The target is a DUF393 domain-containing protein from Pseudomonadota.

Target sequence: MITVYYDGICSLCSREIAHYKKIAPPNIIRWVDVNKDTSELSNYGINQIDALKYLHVIDQSGQIKIGADAFELIWSLLPRWKFLSIIIRVPIVKYFAKYAYTFFANKRFSKAQHCQILLKSN

Starting antibody Fv, numbered sequentially along each chain: VH: QVQLVQSGAEVKKPGASVKVSCKASGYTFTNYVINWVRQAPRQGLEWMGMINIQYGRTRYAQKFKDRVTMTRDTSTSTVYMELSSLRSEDTAVYYCARGLTPRRADALAYWGQGTLVTVSS VL: DIVMTQTPLSLSVTPGQPASISCRSSESLLGSNGDTPLYWYLHKPGQPPQLLIYLVSNRASGVPDRFSGSGSGTDFTLKISRVEAEDVGVYYCMQSRKLPRTFGGGTKVEIK

Co-folded model of the target and the binder:
């Protein structure tokens, strides 16, 4: 079982996660809203701000996957989406995917009110 | 075989700093969190903080937040803990410890041998 | 911070007799995932601390089955069914439900 730490207040993120929840086989992915509980991430030295900015996934071995690497792992466990995990593993594709993800994630984070409120209080 | 080997004992004057090293071997260094725990003479164990090796991120106990710095060097598989503005009450044995598994970073299963730091005038 | 209170502060035990150590937390250690991050350590003279029990009741590798842990919520117990000379040292409980990780005050176990 892997654990996915996501932003439950972000409407775009929540819609995407809701779709994955519907199609994922039972008992292979555990979903955690980082707006409700950060205690597990604290054990890895990951604060709430980072978890709101980038998607974090803890794999079966306890390794942290972030951003594009996190999506690659999630897609590898979803039947209809497995081909995307194969495509993104290509080095050139992963390079551009990471770049695009970082740009989108930073822009989304800068516009999200709940993230900016947390940033000011820290 | 998991092994954590710490630097040797140190004697410091009040106001100085100390930097204790912890060299890891026998496992994939970047996959784990390293915790630091100390024990003053005739006192209990006290958690100081931790460092996630993969990302270099740290969490410190509030008591030490302004005086402690934890770093790592992945090329030498070594973690460092530096404590500044030393006081006599900082005299203690300092331990580094690794979690049981990457998922159980808080189950401190593997410990270094300890480093005695003595702070005296 | 979560305060961990151990009782007794010390035990003097005849070899072969049982021992029991209590640990109480200032708040529930039950995590949202159903785990209870409560750990027991033995600190023998001249050695680093040794993990005995993780997650309330699971023995660490190489720990004899005479050691057992139990409890829930705020009340936890470490039992040694028959104390041996090698069991001498200071026993600590630790919680990791919240940072900072906090230890109990310790229980010194000695042989009569």
């Amino acid at each position: 079982m892997i654990t996915v730490y996501y932003d439950g207040i972000c409407s775009l993120c929540s819609r995407e996660i809701a779709h994955y929840k519907k199609i994922a086989p039972p008992n292979i992915i555990r979903w955690v809203d980082v707006n409700k509980d950060t205690s597990e991430l604290s054990n890895y030295g990951i604060n709430q701000i980072d978890a709101l900015k980038y998607l974090h996934v803890i794999d079966q071995s306890g390794q942290i996957k972030i951003g594009a690497d996190a999506f690659e792992l999630i897609w590898s466990l979803l039947p209809r989406w497995k081909f995307l995990s194969i495509i993104i593993r290509v080095p050139i594709v992963k390079y551009f995917a990471k770049y695009a993800y970082t740009f989108f994630a930073n822009k989304r984070f800068s516009k999200a009110q709940h993230c900016q409120i947390l940033l000011k209080s820290n | 075989q998991v092994q954590l080997v710490q630097s040797g004992a140190e004697v410091k004057k009040p106001g100085a700093s100390v930097k204790v090293s912890c060299k890891a071997s026998g496992y994939t260094f970047t996959n784990y969190v390293i915790n630091w725990v100390r024990q003053a003479p005739r006192q209990g164990l006290e958690w100081m903080g931790m460092i996630n090796i993969q990302y270099g991120r740290t969490r410190y106990a509030q008591k030490f937040k302004d005086r402690v710095t934890m770093t790592r060097d992945t090329s030498t598989s070594t973690v460092y803990m530096e404590l500044s503005s030393l006081r006599s009450e900082d005299t203690a044995v300092y331990y580094c410890a690794r979690g049981l598994t990457p998922r159980r970073a808080d189950a401190l299963a593997y410990w270094g041998q300890g480093t005695l730091v003595t702070v005296s005038s | 911070d979560i305060v961990m209170t151990q009782t007794p502060l010390s035990l003097s035990v005849t070899p072969g007799q049982p021992a029991s150590i209590s640990c109480r937390s200032s708040e529930s250690l039950l995590g949202s995932n159903g785990d209870t991050p409560l750990y027991w350590y033995l600190h023998k003279p001249g050695q680093p601390p040794q993990l005995l029990i993780y997650l309330v009741s699971n023995r660490a590798s190489g720990v004899p089955d005479r050691f057992s842990g139990s409890g829930s919520g705020t009340d936890f117990t470490l039992k040694i069914s028959r104390v041996e000379a090698e069991d001498v040292g200071v026993y600590y409980c630790m919680q990791s439900r919240k940072l900072p990780r906090t230890f109990g005050g310790g229980t010194k176990v000695e042989i009569k």

All structures and rankings here are computed predictions, and none has been confirmed by experiment.

The first design makes the heavy-chain change A105P in CDR-H3, where the alanine only grazes target N43. It ranks better than the start and becomes the parent, the design on which further changes are built. The proline packs against target N43 and Y44. Nearby, the backbone of heavy-chain P102 gains a hydrogen bond to target Y44, while heavy-chain R103 loses one to the backbone of target M1. The ring probably fills space that a methyl group leaves open, and it may also steady the loop.

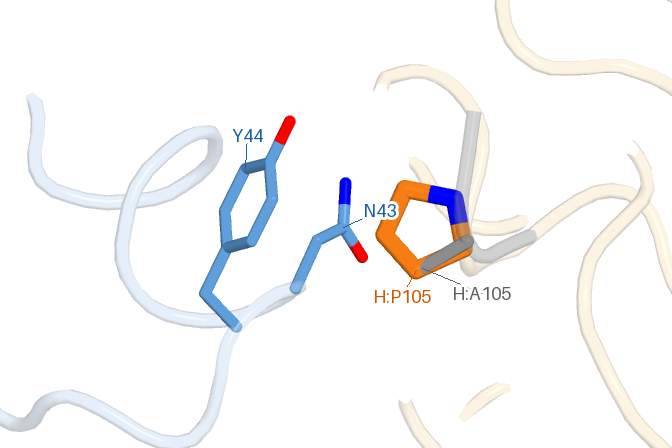
Heavy-chain A105P, with the old side chain in gray, the new one in orange and target N43 and Y44 in blue. Only one of the repeated predictions is pictured each time, with dashes for its possible hydrogen bonds; only those that persist from model to model count as bonds in the text.

Next comes heavy-chain N52Y + light-chain S96L. In CDR-H2, N52 rests against target Y44 and hydrogen bonds to its backbone, while S96 in CDR-L3 lightly touches target N43. The pair ranks worse and is dropped. The tyrosine packs against target Y44 and I64 and bonds to the I64 backbone instead, and the leucine meets target N43. Hydrogen bonds to target S39, S42 and Q60 disappear elsewhere, although others form to D37 and E40. The added bulk may shift the fit, but neither change can be blamed alone.

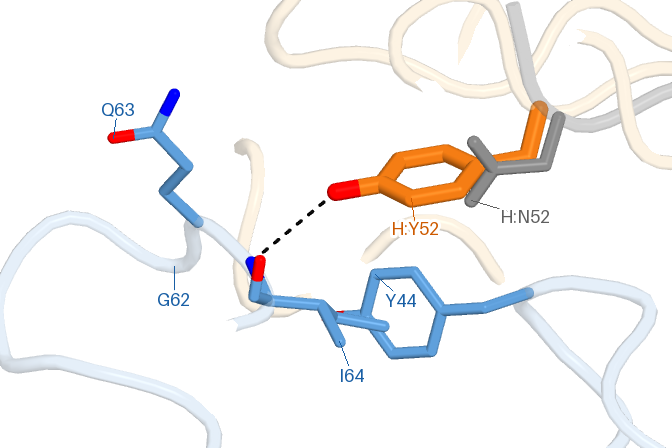
Heavy-chain N52Y beside target Y44, G62, Q63 and I64.

Heavy-chain R59V replaces a CDR-H2 arginine that hydrogen bonds to target S42 and lies against G45 and N47. The design ranks about the same, so the parent stays. Valine only brushes target S42 and G45, which suggests that the arginine's contacts add little. An exposed hydrogen bond often does, because water can take its place.

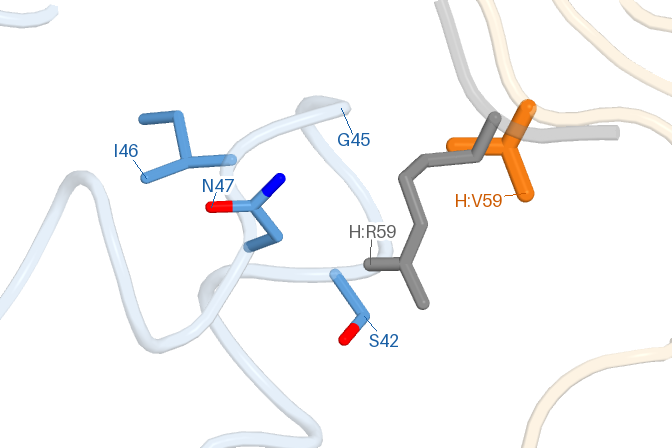
Heavy-chain R59V with target S42, G45, I46 and N47.

In CDR-H1, heavy-chain N31D puts a charge on a residue that both packs against and hydrogen bonds to target Q63. The ranking hardly moves, and N31 is kept. Aspartate retains the hydrogen bond without the packing, and heavy-chain Q54 loses its bond to the target I64 backbone. The glutamine can donate a hydrogen bond to either side chain, which may explain the tolerance.

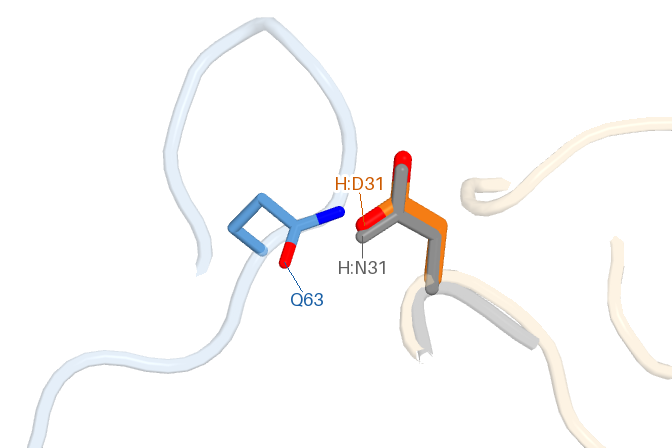
Heavy-chain N31D next to target Q63.

Heavy-chain Q54E alters the CDR-H2 glutamine that makes that bond to the target I64 backbone. This design ranks level with the parent and is not carried forward. Glutamate makes only glancing contact with target Q63, and heavy-chain N31 also loses its hydrogen bond to that residue. Neither lost bond seems essential.

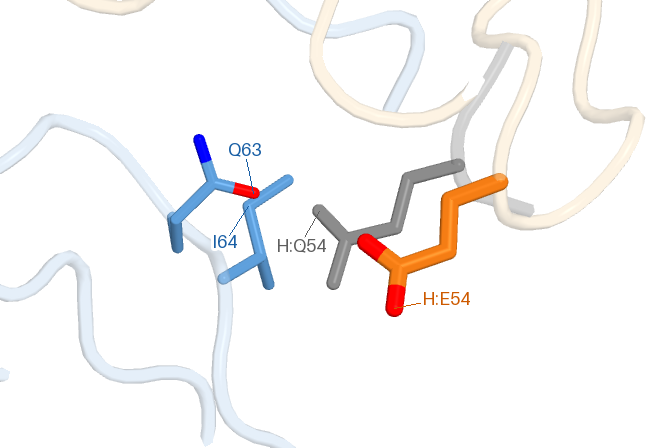
Heavy-chain Q54E near target Q63 and I64.

Light-chain L99F enlarges a CDR-L3 leucine that sits against target S42. It ranks worse, so the leucine stays. Phenylalanine finds no lasting contact with the target, and heavy-chain R103 loses its bond to the target Q60 backbone, although CDR-L1 gains contacts with target D37 and E40. A likely reading is that the rigid ring cannot fit where the smaller, branched leucine does.

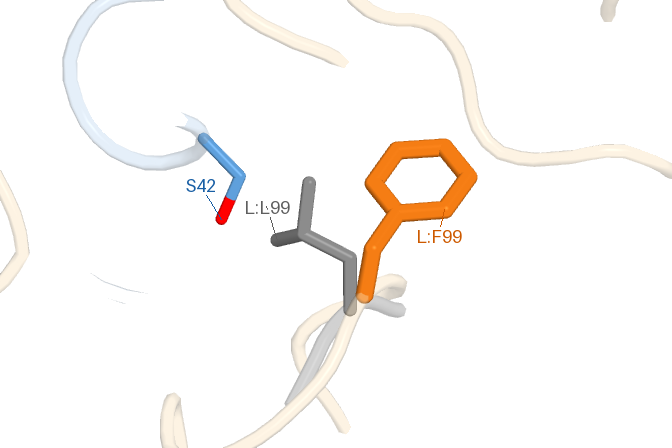
Light-chain L99F beside target S42.

Heavy-chain Q54K + light-chain A60F again replaces the glutamine bonded to the target I64 backbone, along with a CDR-L2 alanine that has no stable target contact. The result ranks about the same, and neither change is kept. Lysine just reaches target Q63, and the phenylalanine stays out of the interface. Heavy-chain position 54 appears to accept either charge.

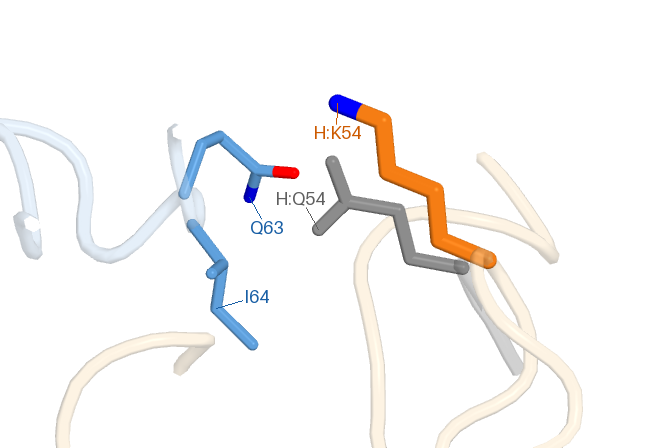
Heavy-chain Q54K with target Q63 and I64.

Heavy-chain Q54S shortens the same glutamine, the partner of the target I64 backbone. Again the ranking is essentially unchanged, and the parent stands. Serine has no consistent contact with the target at all. Since acidic, basic and small replacements all give up the bond at no clear cost, this side chain probably carries little of the interface.

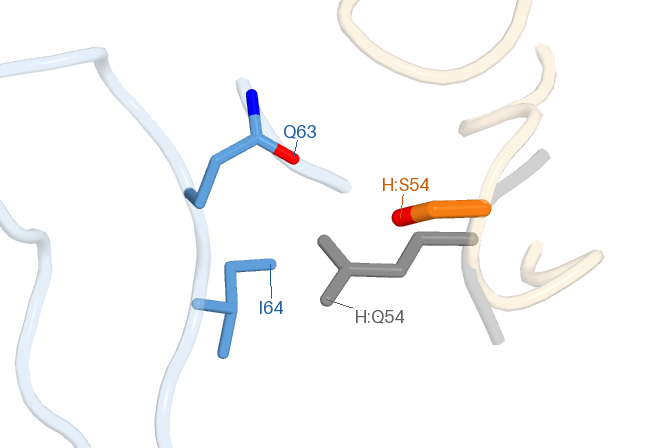
Heavy-chain Q54S alongside target Q63 and I64.

Over in CDR-L1, light-chain S32G removes a hydroxyl that hydrogen bonds to target D37. The design ranks alongside the parent, which keeps its serine. Glycine only skims target R30 and E40, and light-chain N33 stops packing against E40. These polar contacts look dispensable, perhaps because they barely repay the cost of displacing water.

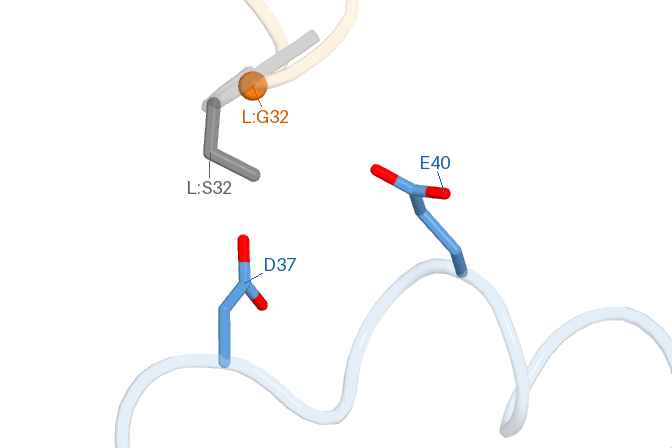
Light-chain S32G near target D37 and E40.

Heavy-chain N31P + P102S changes two loops at once. N31 packs against and bonds to target Q63, while P102 in CDR-H3 lies against target G62 and bonds to Y44 through its own backbone. The combination ranks worse and is set aside. The new proline only grazes target S61, G62 and Q63. The serine keeps the Y44 bond and adds one to the target S61 backbone, but no longer packs against G62. Stiffening CDR-H1 or loosening CDR-H3 could be responsible, and this design cannot separate the two.

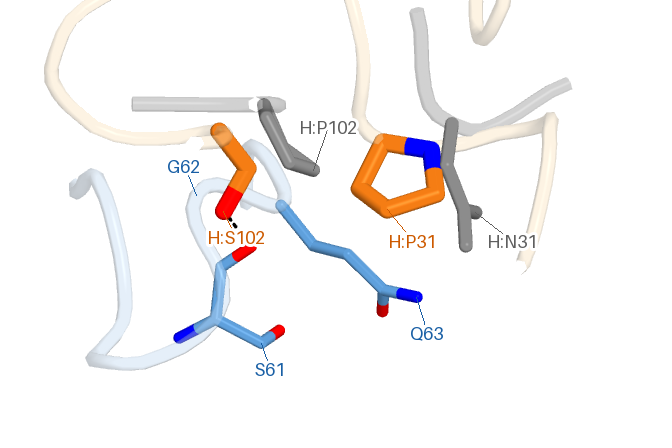
Heavy-chain N31P + P102S with target S61, G62 and Q63.

Two arginines change in heavy-chain R103K + light-chain R97Q. R103 in CDR-H3 bonds to the backbones of target D59 and Q60, rests against S61 and uses its own backbone to bond to Y44. R97 in CDR-L3 forms a salt bridge with target D37 and a hydrogen bond to S39. The design ranks no better or worse, and both arginines stay. Lysine keeps the Y44 and Q60 bonds and packs along target Q60 to G62, so it plausibly stands in for arginine. Glutamine barely reaches target S39, which suggests the salt bridge is not critical.

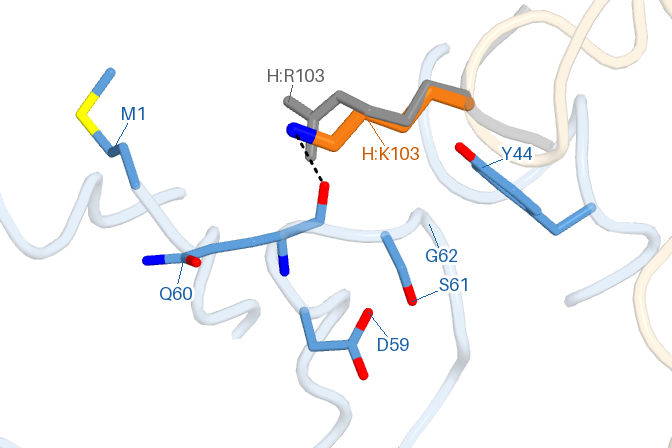
Heavy-chain R103K among target M1, Y44, D59, Q60, S61 and G62.

Heavy-chain Y55L replaces a CDR-H2 tyrosine that packs against target I64 and I66 and hydrogen bonds to the I64 backbone. This one ranks better and is the new parent, with A105P retained. Leucine settles against target I46 and I64. The tyrosine's hydrogen bond is gone, as is the one from heavy-chain R103 to target Q60. A branched aliphatic side chain probably fits these isoleucines more snugly, with no hydroxyl to bury.

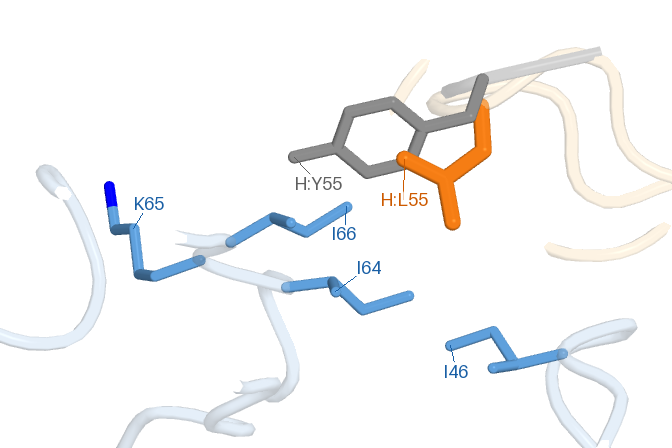
Heavy-chain Y55L beside target I46, I64, K65 and I66.

Heavy-chain N31S + V33L alters CDR-H1, where N31 contacts target Q63 and V33 lightly touches target N43 and Y44. There is no real difference in rank, and the parent is retained. Leucine packs against target Y44, while serine nearly loses Q63. Two hydrogen bonds to target N43 appear, but heavy-chain N52 stops packing against Y44 and heavy-chain P102 loses its bond to it. The gains and losses may simply cancel.

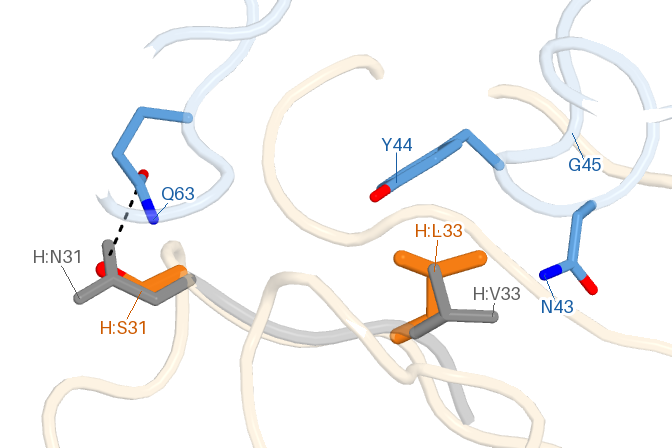
Heavy-chain N31S + V33L with target N43, Y44, G45 and Q63.

Light-chain P37Y + R101K changes a CDR-L1 proline with no lasting target contact and a CDR-L3 arginine that hydrogen bonds to target N43. Together they rank better, and both join the parent. Tyrosine packs against target S39, and lysine keeps the N43 bond. Contacts shift elsewhere too: heavy-chain V33 takes over from N52 in packing against target Y44, and heavy-chain P102 comes away from target G62. The tyrosine's added surface is a plausible cause, but neither change is tested alone.

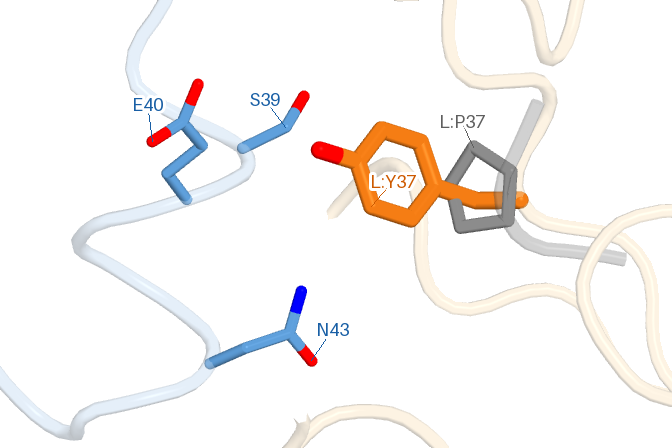
Light-chain P37Y near target S39, E40 and N43, with the old binder laid onto the new pose.

Heavy-chain R57Y replaces a CDR-H2 arginine that forms a salt bridge with target D50 and a hydrogen bond to H56. It ranks on a par with the parent and is not adopted. Tyrosine lies against target G45 and I46 instead, and heavy-chain P102 loses its backbone bond to target Y44. The new packing may compensate for the lost polar contacts.

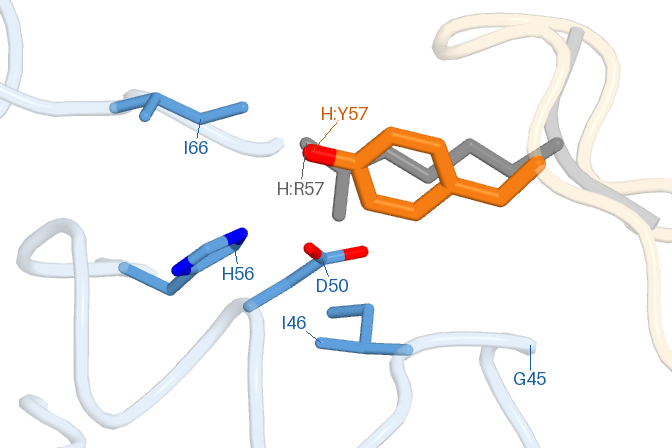
Heavy-chain R57Y with target G45, I46, D50, H56 and I66.

Heavy-chain D106G + light-chain R97Q removes a CDR-H3 side chain that rests against target N43 and replaces the arginine that engages target D37 and S39. The ranking stays about where it was, and so the parent is unchanged. Glycine and glutamine keep only faint contact with target N43 and S39, respectively, and light-chain K101 loses its bond to N43. The contacts do not explain why these losses cost so little.

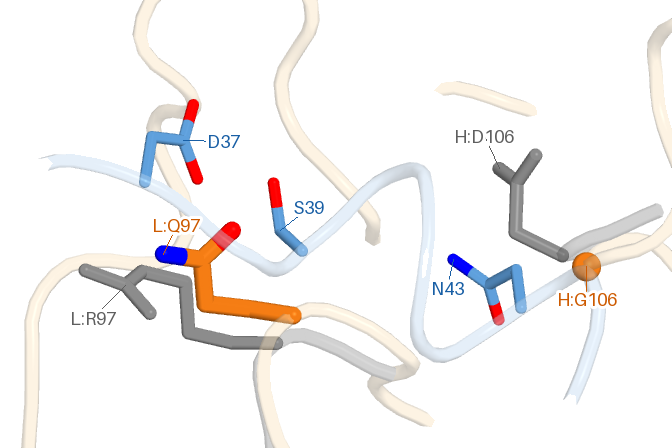
Heavy-chain D106G + light-chain R97Q beside target D37, S39 and N43.

The best design overall carries heavy-chain Y55L + A105P and light-chain P37Y + R101K. It ranks far better than the start, and its interface is predicted with confidence.

Its sequence: VH: QVQLVQSGAEVKKPGASVKVSCKASGYTFTNYVINWVRQAPRQGLEWMGMINIQLGRTRYAQKFKDRVTMTRDTSTSTVYMELSSLRSEDTAVYYCARGLTPRRPDALAYWGQGTLVTVSS VL: DIVMTQTPLSLSVTPGQPASISCRSSESLLGSNGDTYLYWYLHKPGQPPQLLIYLVSNRASGVPDRFSGSGSGTDFTLKISRVEAEDVGVYYCMQSRKLPKTFGGGTKVEIK

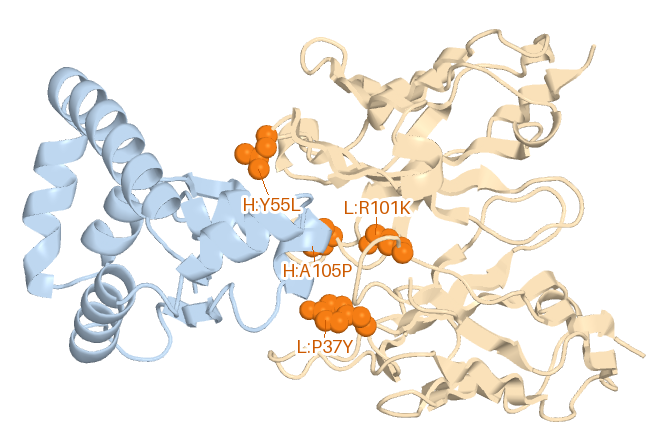
The whole final complex, with the target in pale blue, the binder in pale orange and the side chains that differ from the start as orange spheres.

For this target, the predictions favor close, well-sized packing in two places. One is the helical stretch from target S39 to Y44. There they favor proline at heavy-chain 105 against target N43 and Y44, and leucine at light-chain 99 against target S42. They also favor, as a pair, tyrosine at light-chain 37 against target S39 and lysine at light-chain 101 as a hydrogen bond donor to N43. The other place is the hydrophobic patch of target I46 and I64, where an aliphatic leucine at heavy-chain 55 is preferred to tyrosine.

Many polar contacts appear negotiable. Heavy-chain 54, 57 and 59 and light-chain 32 each give up hydrogen bonds or a salt bridge with little effect on predicted binding, as does light-chain 97 in paired changes, but none of those replacements improves the rank.

The predictions argue against phenylalanine at light-chain 99, the bulky pair of heavy-chain N52Y + light-chain S96L, and heavy-chain N31P + P102S. On that evidence, the safer course is to keep small polar residues at heavy-chain 52 and light-chain 96, keep proline at heavy-chain 102, and add packing only where the side chain has room to fit.